# A nanobody against the ATP synthase epsilon chain

The binder covered a patch of β-strands and adjoining loops on the ATP synthase epsilon chain from Eubacteriales. The surface mixed nonpolar side chains with polar and acidic ones.

Target sequence: MEDRIHLCVMTSAGVKYEKIVHYAGLPLEDGDAGILAGHAPLLAAVRDGPVKCEFGNMTEYVCVGNGVVDVLENSVTLLVRAAEAAQDIDLSRAEASERRARERIERKEATTDMLRAKASLQRALARKKTYRLSSEKTPG

Starting nanobody: QVQLVESGGGLVQAGGSLRLSCAASGFTISRMNGYWYRQAPGKEREWVAAILGFRGITEYADSVKGRFTISRDNAKNTVYLQMNSLKPEDTAVYYCYVSRFTSYWGQGTQVTVSA

Predicted complex (target, then binder):
């Protein structure tokens, strides 16, 4: 109880990840934040990136899109536009998405297309980073 | 003794309304995440609505947004699902689920919407 945080990651498709953890590392827009039990109330913007989840001797990562996080009374709830557990990430697909986004940016299309392309790039980079972090935890 | 019991299901005509209740005993739901799920015959269980934590932030599946409302009455220790403008495709067994440091599923209540 005292060392525990209830972590919940939701998108518009429902709950994507739910776990009891002792530490949650969050990709906030203004810098990374570590949440431990007893953390003060916090409502903050979340950027594309990995959420780090530590429980027991285990570490898991969840790649999230931008959104918000609410920290209150040892509950951490992320409401984000996308969420994908590291074990579900297809690296080849993330690399393809990155290449497509970079190509669109290089073509210097209309401003609306440029914003969309840059957002797609950030999503792809976040997925690659999350995959890499998860893979490095088990070098063998 | 811990229980989570749904009620309020039944047969209703299309366009009608039902209110489902999910009553908890043996534990307090006011700080938990509360959810409704549903499962139609031959289909996978799907999420319908959520009421999150003490703040009570609500979220809905696109298929029910604007028609269904999840709420919580802490004095009665109960989560509700108000279902309006019901359609035949809303026919399913509806399940209550609550979670925080422990989690509980209800047994389900049948909702049948006739054309």
């Amino acid at each position: 109880m005292e060392d525990r945080i209830h972590l919940c990651v939701m998108t518009s498709a429902g709950v994507k990840y739910e776990k009891i953890v002792h530490y949650a590392g969050l990709p906030l827009e203004d810098g990374d934040a570590g949440i431990l039990a007893g953390h003060a109330p916090l409502l903050a913007a979340v950027r594309d990136g990995p959420v780090k989840c530590e429980f027991g001797n285990m570490t898991e990562y969840v790649c999230v899109g931008n959104g918000v996080v609410d920290v209150l009374e040892n509950s951490v709830t992320l409401l984000v536009r996308a969420a994908e557990a590291a074990q579900d990430i297809d690296l080849s697909r993330a690399e393809a998405s990155e290449r497509r986004a970079r190509e669109r940016i290089e073509r210097k299309e209309a401003t609306t297309d440029m914003l969309r392309a840059k957002a797609s790039l950030q999503r792809a980079l976040a997925r690659k980073k999350t995959y890499r972090l998860s893979s490095e935890k088990t070098p063998g | 003794q811990v229980q989570l019991v749904e009620s309020g299901g039944g047969l209703v005509q299309a366009g009608g309304s039902l209110r489902l209740s999910c009553a908890a005993s043996g534990f307090t739901i006011s700080r938990m995440n509360g959810y409704w799920y549903r499962q139609a015959p031959g289909k996978e269980r799907e999420w319908v609505a959520a009421i999150l934590g003490f703040r009570g932030i609500t979220e809905y599946a696109d298929s029910v947004k604007g028609r269904f409302t999840i709420s919580r009455d802490n004095a009665k220790n109960t989560v509700y699902l108000q279902m309006n403008s019901l359609k035949p495709e809303d026919t399913a067994v509806y399940y209550c689920y609550v979670s925080r440091f422990t989690s509980y599923w209800g047994q389900g209540t049948q909702v049948t919407v006739s054309a």

Residues are numbered sequentially along each chain, without an antibody numbering scheme. All structures and binding effects described here were computed, and none was measured.

In the starting model, the nanobody's Trp47, Ala50 and Leu52 gathered around target Met10. CDR2 also reached target Asp70 and Leu72, CDR1 met Val15 and Glu73, and CDR3 lay over His6, Glu18 and Ile20. Each candidate was made from the running best and compared with it.

## The CDR2 and CDR3 flanks

The first candidate carried R55S. The binder's Arg55, in CDR2, had rested against target Asp70 and Leu72 and formed a salt bridge with Asp70. The prediction flagged R55S as a possible large loss of affinity. The variant could not be placed reliably on the target. Serine is short and uncharged, so it probably could replace neither the ion pair nor the packing. The mutation was dropped.

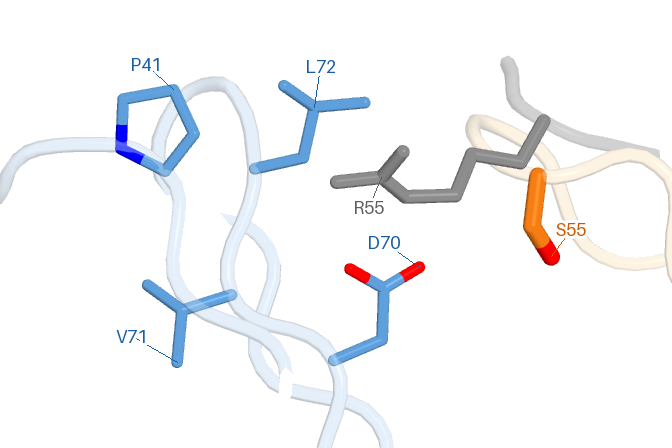
R55S overlaid on the earlier pose near target Asp70 and Leu72, with the old side chain in gray, the new one in orange and target residues in blue. In every panel, a dashed line is a polar contact in that particular model; the discussion ignores those that don't recur across predictions.

The next candidate combined Y97T and F101I in CDR3. Tyr97 had only grazed target Glu18, while Phe101 had lain against target Met1, Arg4, Ile5, His6 and Ile20. In this variant, the predicted interaction with the target was greatly weakened. No dependable binding pose emerged. Isoleucine may have covered less of the surface than the flat ring did, but Tyr97 changed too, so the loss could not be assigned to either mutation. Neither was kept.

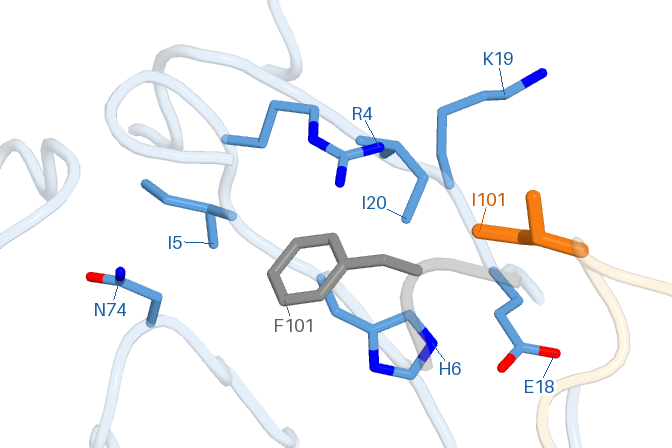
F101I overlaid on the earlier pose, with target Arg4, Ile5, His6 and Ile20.

E59I in CDR2 was then paired with S99R in CDR3. Glu59 had brushed target Met10 and Leu79, and Ser99 had hydrogen-bonded to target Glu18. On this prediction, the pair would make binding no different. Ile59 settled against Met10, and Arg99 leaned on Glu18 without forming a salt bridge. The added packing may have offset the lost hydrogen bond. The starting design remained the running best.

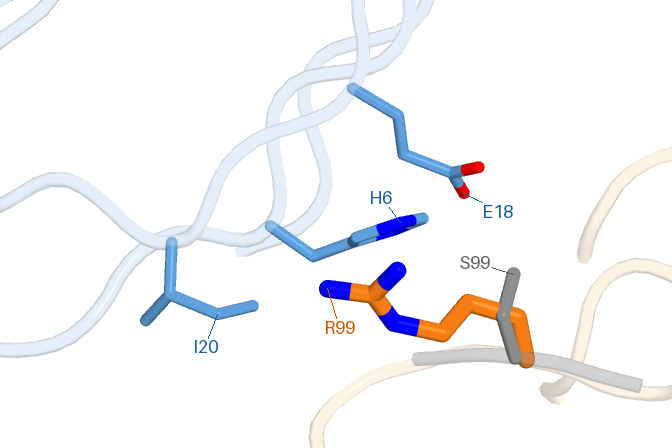
S99R beside target His6, Glu18 and Ile20.

## CDR2 around Met10 and Leu79

L52F enlarged a CDR2 side chain that had been in contact with target Met10. The modeled complex suggested that L52F, versus the running best, loosened binding considerably. The variant's position on the target was uncertain. Phenylalanine is also hydrophobic, so the likely difficulty was fitting a bigger, rigid ring into the space leucine had occupied. Leu52 stayed.

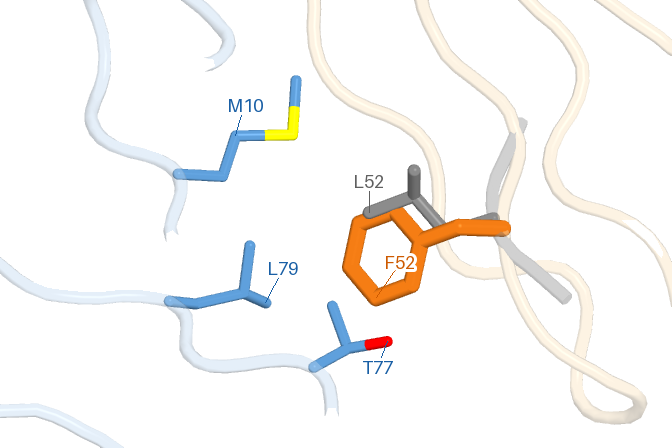
L52F with target Met10, Thr77 and Leu79.

A50D changed another CDR2 residue that had touched target Met10. This variant was predicted to bind much less tightly than the running best. It had no well-defined pose. Aspartate probably crowded the site and put a charge against a nonpolar side chain, where giving up its water would be costly. Ala50 was retained.

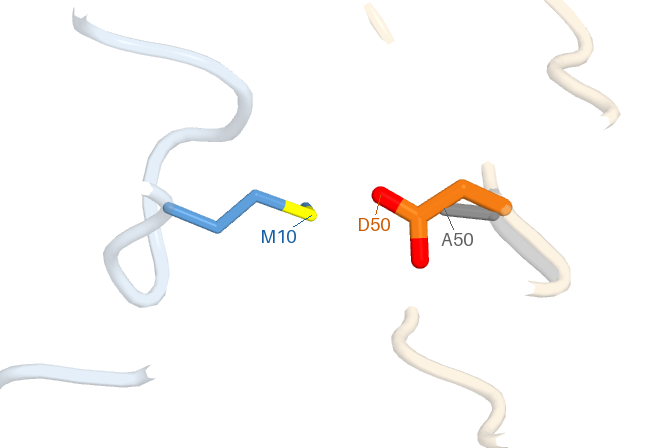
A50D overlaid on the earlier pose beside target Met10.

I57T altered a CDR2 residue that had made only glancing contact with target Asp70 and Leu79. The prediction flagged I57T as a possible affinity gain. Thr57 itself merely brushed Leu79, but the binder's Leu52 and Glu59 now both rested against that residue. The smaller side chain may have let its neighbors settle closer to the target. I57T was carried forward in the new running best.

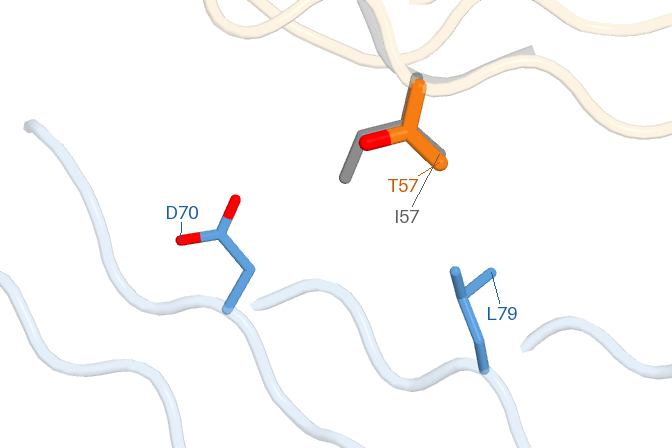
I57T near target Asp70 and Leu79.

## Around the His6 strand and the CDR1 and CDR2 contacts

F101Y added a hydroxyl to the CDR3 ring, which in the running best lay against target Arg4, Ile5, His6, Ile20 and Asn74. In the F101Y variant, the computed interaction was sharply weakened. Tyr101 contacted Met1, Arg4 and Ile5 and hydrogen-bonded to the Arg4 backbone, but it no longer packed against His6, Ile20 or Asn74. Elsewhere, the binder's Trp47 picked up target Ser12. The ring apparently shifted toward the target's N-terminus, and the new contacts did not seem to repay the lost coverage. Phe101 was kept.

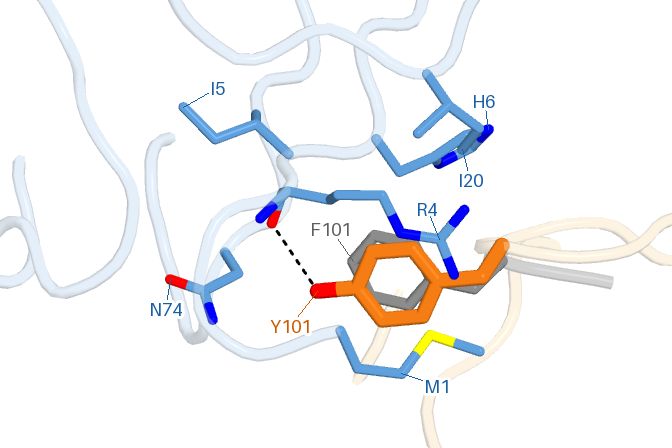
F101Y among target Met1, Arg4, Ile5, His6, Ile20 and Asn74.

Another candidate joined R31G in CDR1 with R55S. Arg31 had formed a salt bridge with target Glu73, while Arg55 had paired with target Asp70 and touched Leu72. On this prediction, the two mutations would make binding far weaker. The model gave no trustworthy placement. R55S had already done comparable damage alone, so the result said little about position 31. Both were discarded.

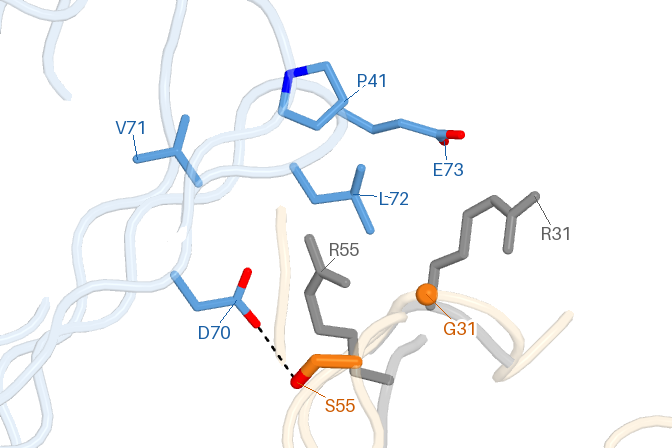
R31G and R55S with target Asp70, Leu72 and Glu73.

N33L replaced a CDR1 asparagine that had lightly touched target His6 and Cys8. The modeling suggested that N33L, versus the running best, loosened binding substantially. No reliable pose was found, and the faint original contacts did not explain so large an effect. Asparagine's polar amide may have suited this spot or helped shape the loop. It stayed in place.

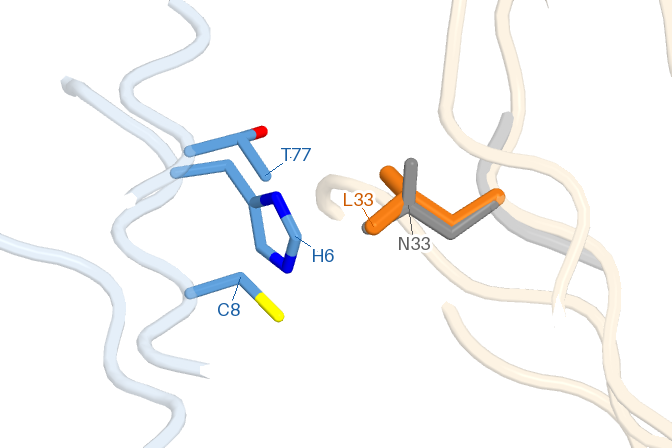
N33L overlaid on the earlier pose near target His6, Cys8 and Thr77.

L52D changed the CDR2 leucine that by now lay against both Met10 and Leu79 of the target. The variant was expected to bind far less tightly than the running best. It could not be docked with confidence. A carboxylate was probably a poor partner for these greasy side chains, and it could not supply leucine's hydrophobic surface. The mutation was not adopted.

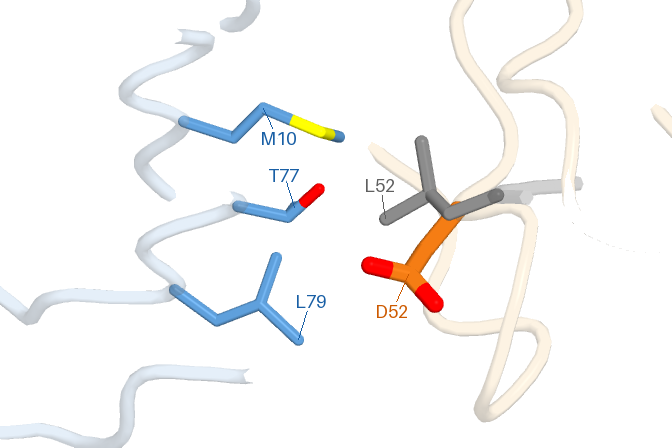
L52D with target Met10, Thr77 and Leu79.

## Around Glu18

R31N in CDR1 came together with S99T in CDR3. Arg31 had been salt-bridged to target Glu73, and Ser99 had hydrogen-bonded to target Glu18. The prediction flagged the pair as a possible affinity gain. Asn31 made no steady contact, and Thr99 only skimmed target His6 and Glu18. However, the binder's Asn33 and Tyr35 now hydrogen-bonded to Glu18, and Tyr35 also pressed against it, while Leu52 lost its packing with target Leu79. The rearrangement around Glu18 may have outweighed the lost contacts, though neither mutation could be credited alone. Both entered the running best.

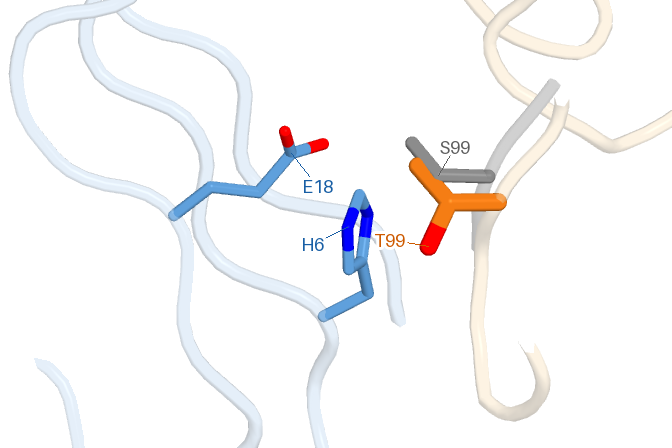
S99T beside target His6 and Glu18.

Y35R replaced the CDR1 tyrosine that lay against target Val15 and Glu18 and hydrogen-bonded to the latter. In the Y35R variant, the predicted interaction was weakened. Arg35 kept the Val15 contact and formed a salt bridge with Glu18, and the binder's Arg100 gained packing with target Glu73. The hydrogen bond from Asn33 to Glu18 disappeared, however. A flexible charged side chain seemed to serve Glu18 less well than the ring and amide together. Tyr35 was retained.

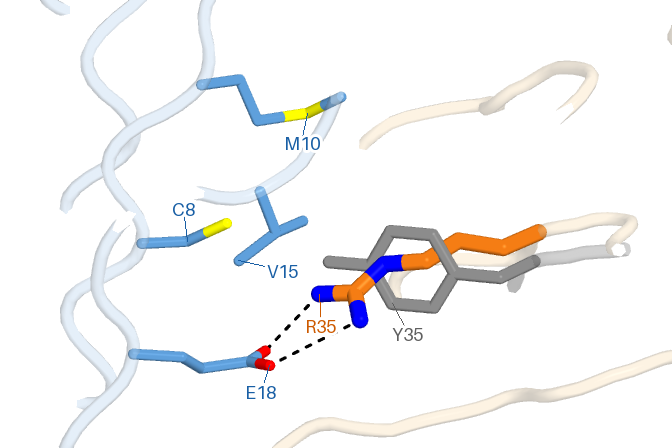
Y35R with target Cys8, Met10, Val15 and Glu18.

## From Met10 to the Glu73 loop

L52G removed the CDR2 side chain that still contacted target Met10. On this prediction, L52G would make binding much weaker. The variant had no convincing pose. Glycine probably left a gap and made the loop more flexible. Together with the phenylalanine and aspartate results, this suggested that the site needed both leucine's size and its nonpolar character. Leu52 again stayed.

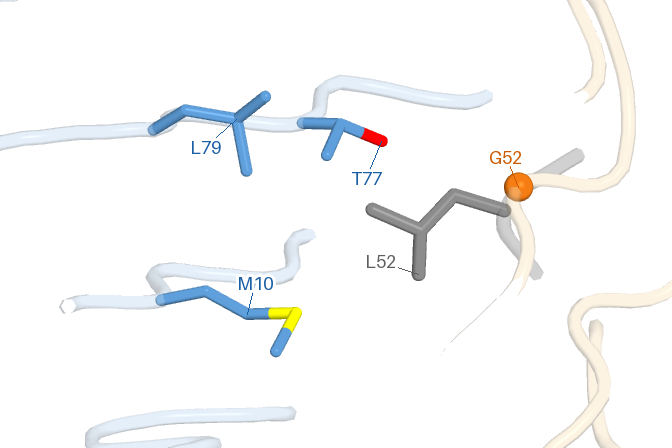
L52G overlaid on the earlier pose near target Met10, Thr77 and Leu79.

F54R changed a CDR2 ring that had begun against target Leu72 but, in the running best, lay against Glu73. The modeled complex suggested that F54R tightened binding. Arg54 contacted both residues and formed a salt bridge with Glu73, which had lost its ion pair when Arg31 was replaced. Arginine likely suited the site because its aliphatic stem could lie along the leucine while its tip met the acid. F54R joined the running best.

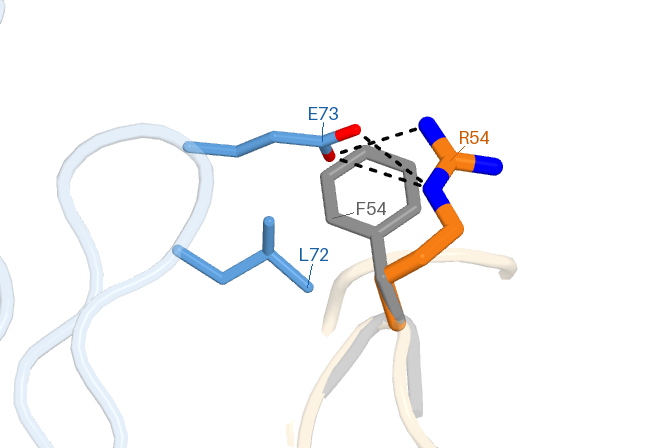
F54R with target Leu72 and Glu73.

R100D reversed a charge in CDR3. Arg100 had lain against target His6 and hydrogen-bonded to Ser75 and the backbone of Glu73. This variant was predicted to bind much less tightly than the running best. Asp100 made only a backbone hydrogen bond with His6. The binder also lost the Asn33 hydrogen bond and the Tyr35 packing at target Glu18. Aspartate lacks arginine's reach and side-chain donors, and the disruption appears to have spread to CDR1. Arg100 was kept.

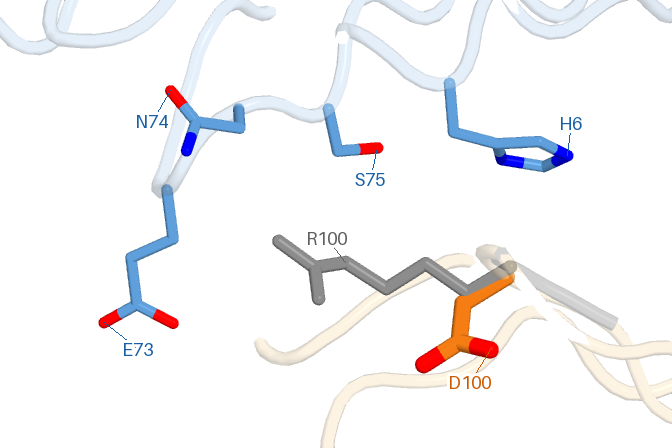
R100D with target His6, Glu73, Asn74 and Ser75.

N31L altered the CDR1 asparagine that just grazed target Glu73. The prediction flagged N31L as a possible affinity loss. Leu31 made only faint contact with Glu73 and Ser75, which did little to explain the decline. A hydrophobic side chain may have been poorly suited to this polar edge. Asn31 remained.

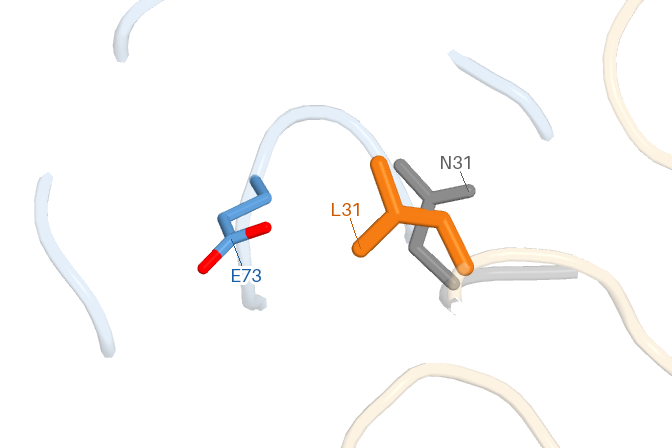
N31L beside target Glu73.

## The interface as a whole

The best design overall carried R31N, F54R, I57T and S99T. It was predicted to bind far better than the starting nanobody, and its interface was modeled with confidence.

Final nanobody: QVQLVESGGGLVQAGGSLRLSCAASGFTISNMNGYWYRQAPGKEREWVAAILGRRGTTEYADSVKGRFTISRDNAKNTVYLQMNSLKPEDTAVYYCYVTRFTSYWGQGTQVTVSA

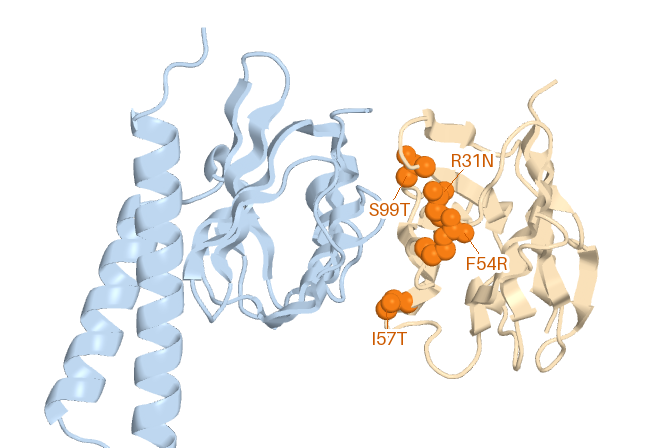
The whole final complex, with the target in pale blue, the binder in pale orange and the side chains that differ from the start as orange spheres.

The predictions favored a closely fitted nonpolar center. Target Met10 was covered by the binder's Trp47, a small Ala50 and a medium-sized Leu52. At the CDR3 end, they favored Phe101 lying across target Arg4, Ile5, His6 and Ile20, with Arg100 reaching Ser75 and the Glu73 backbone.

The target's acids differed in their preferred partners. Asp70 and Glu73 were well served by the binder's Arg55 and Arg54, whereas Glu18 did best with neutral hydrogen bonds from Asn33 and Tyr35. Modest polar side chains at binder positions 31, 57 and 99 made little contact themselves and may have helped their neighbors fit.

The models argued against aspartate at binder positions 50, 52 and 100, a ring or glycine at 52, serine at 55, leucine at 31 or 33, arginine at 35 and tyrosine at 101. A new salt bridge or hydrogen bond was not predicted to help when it displaced contacts that already fitted.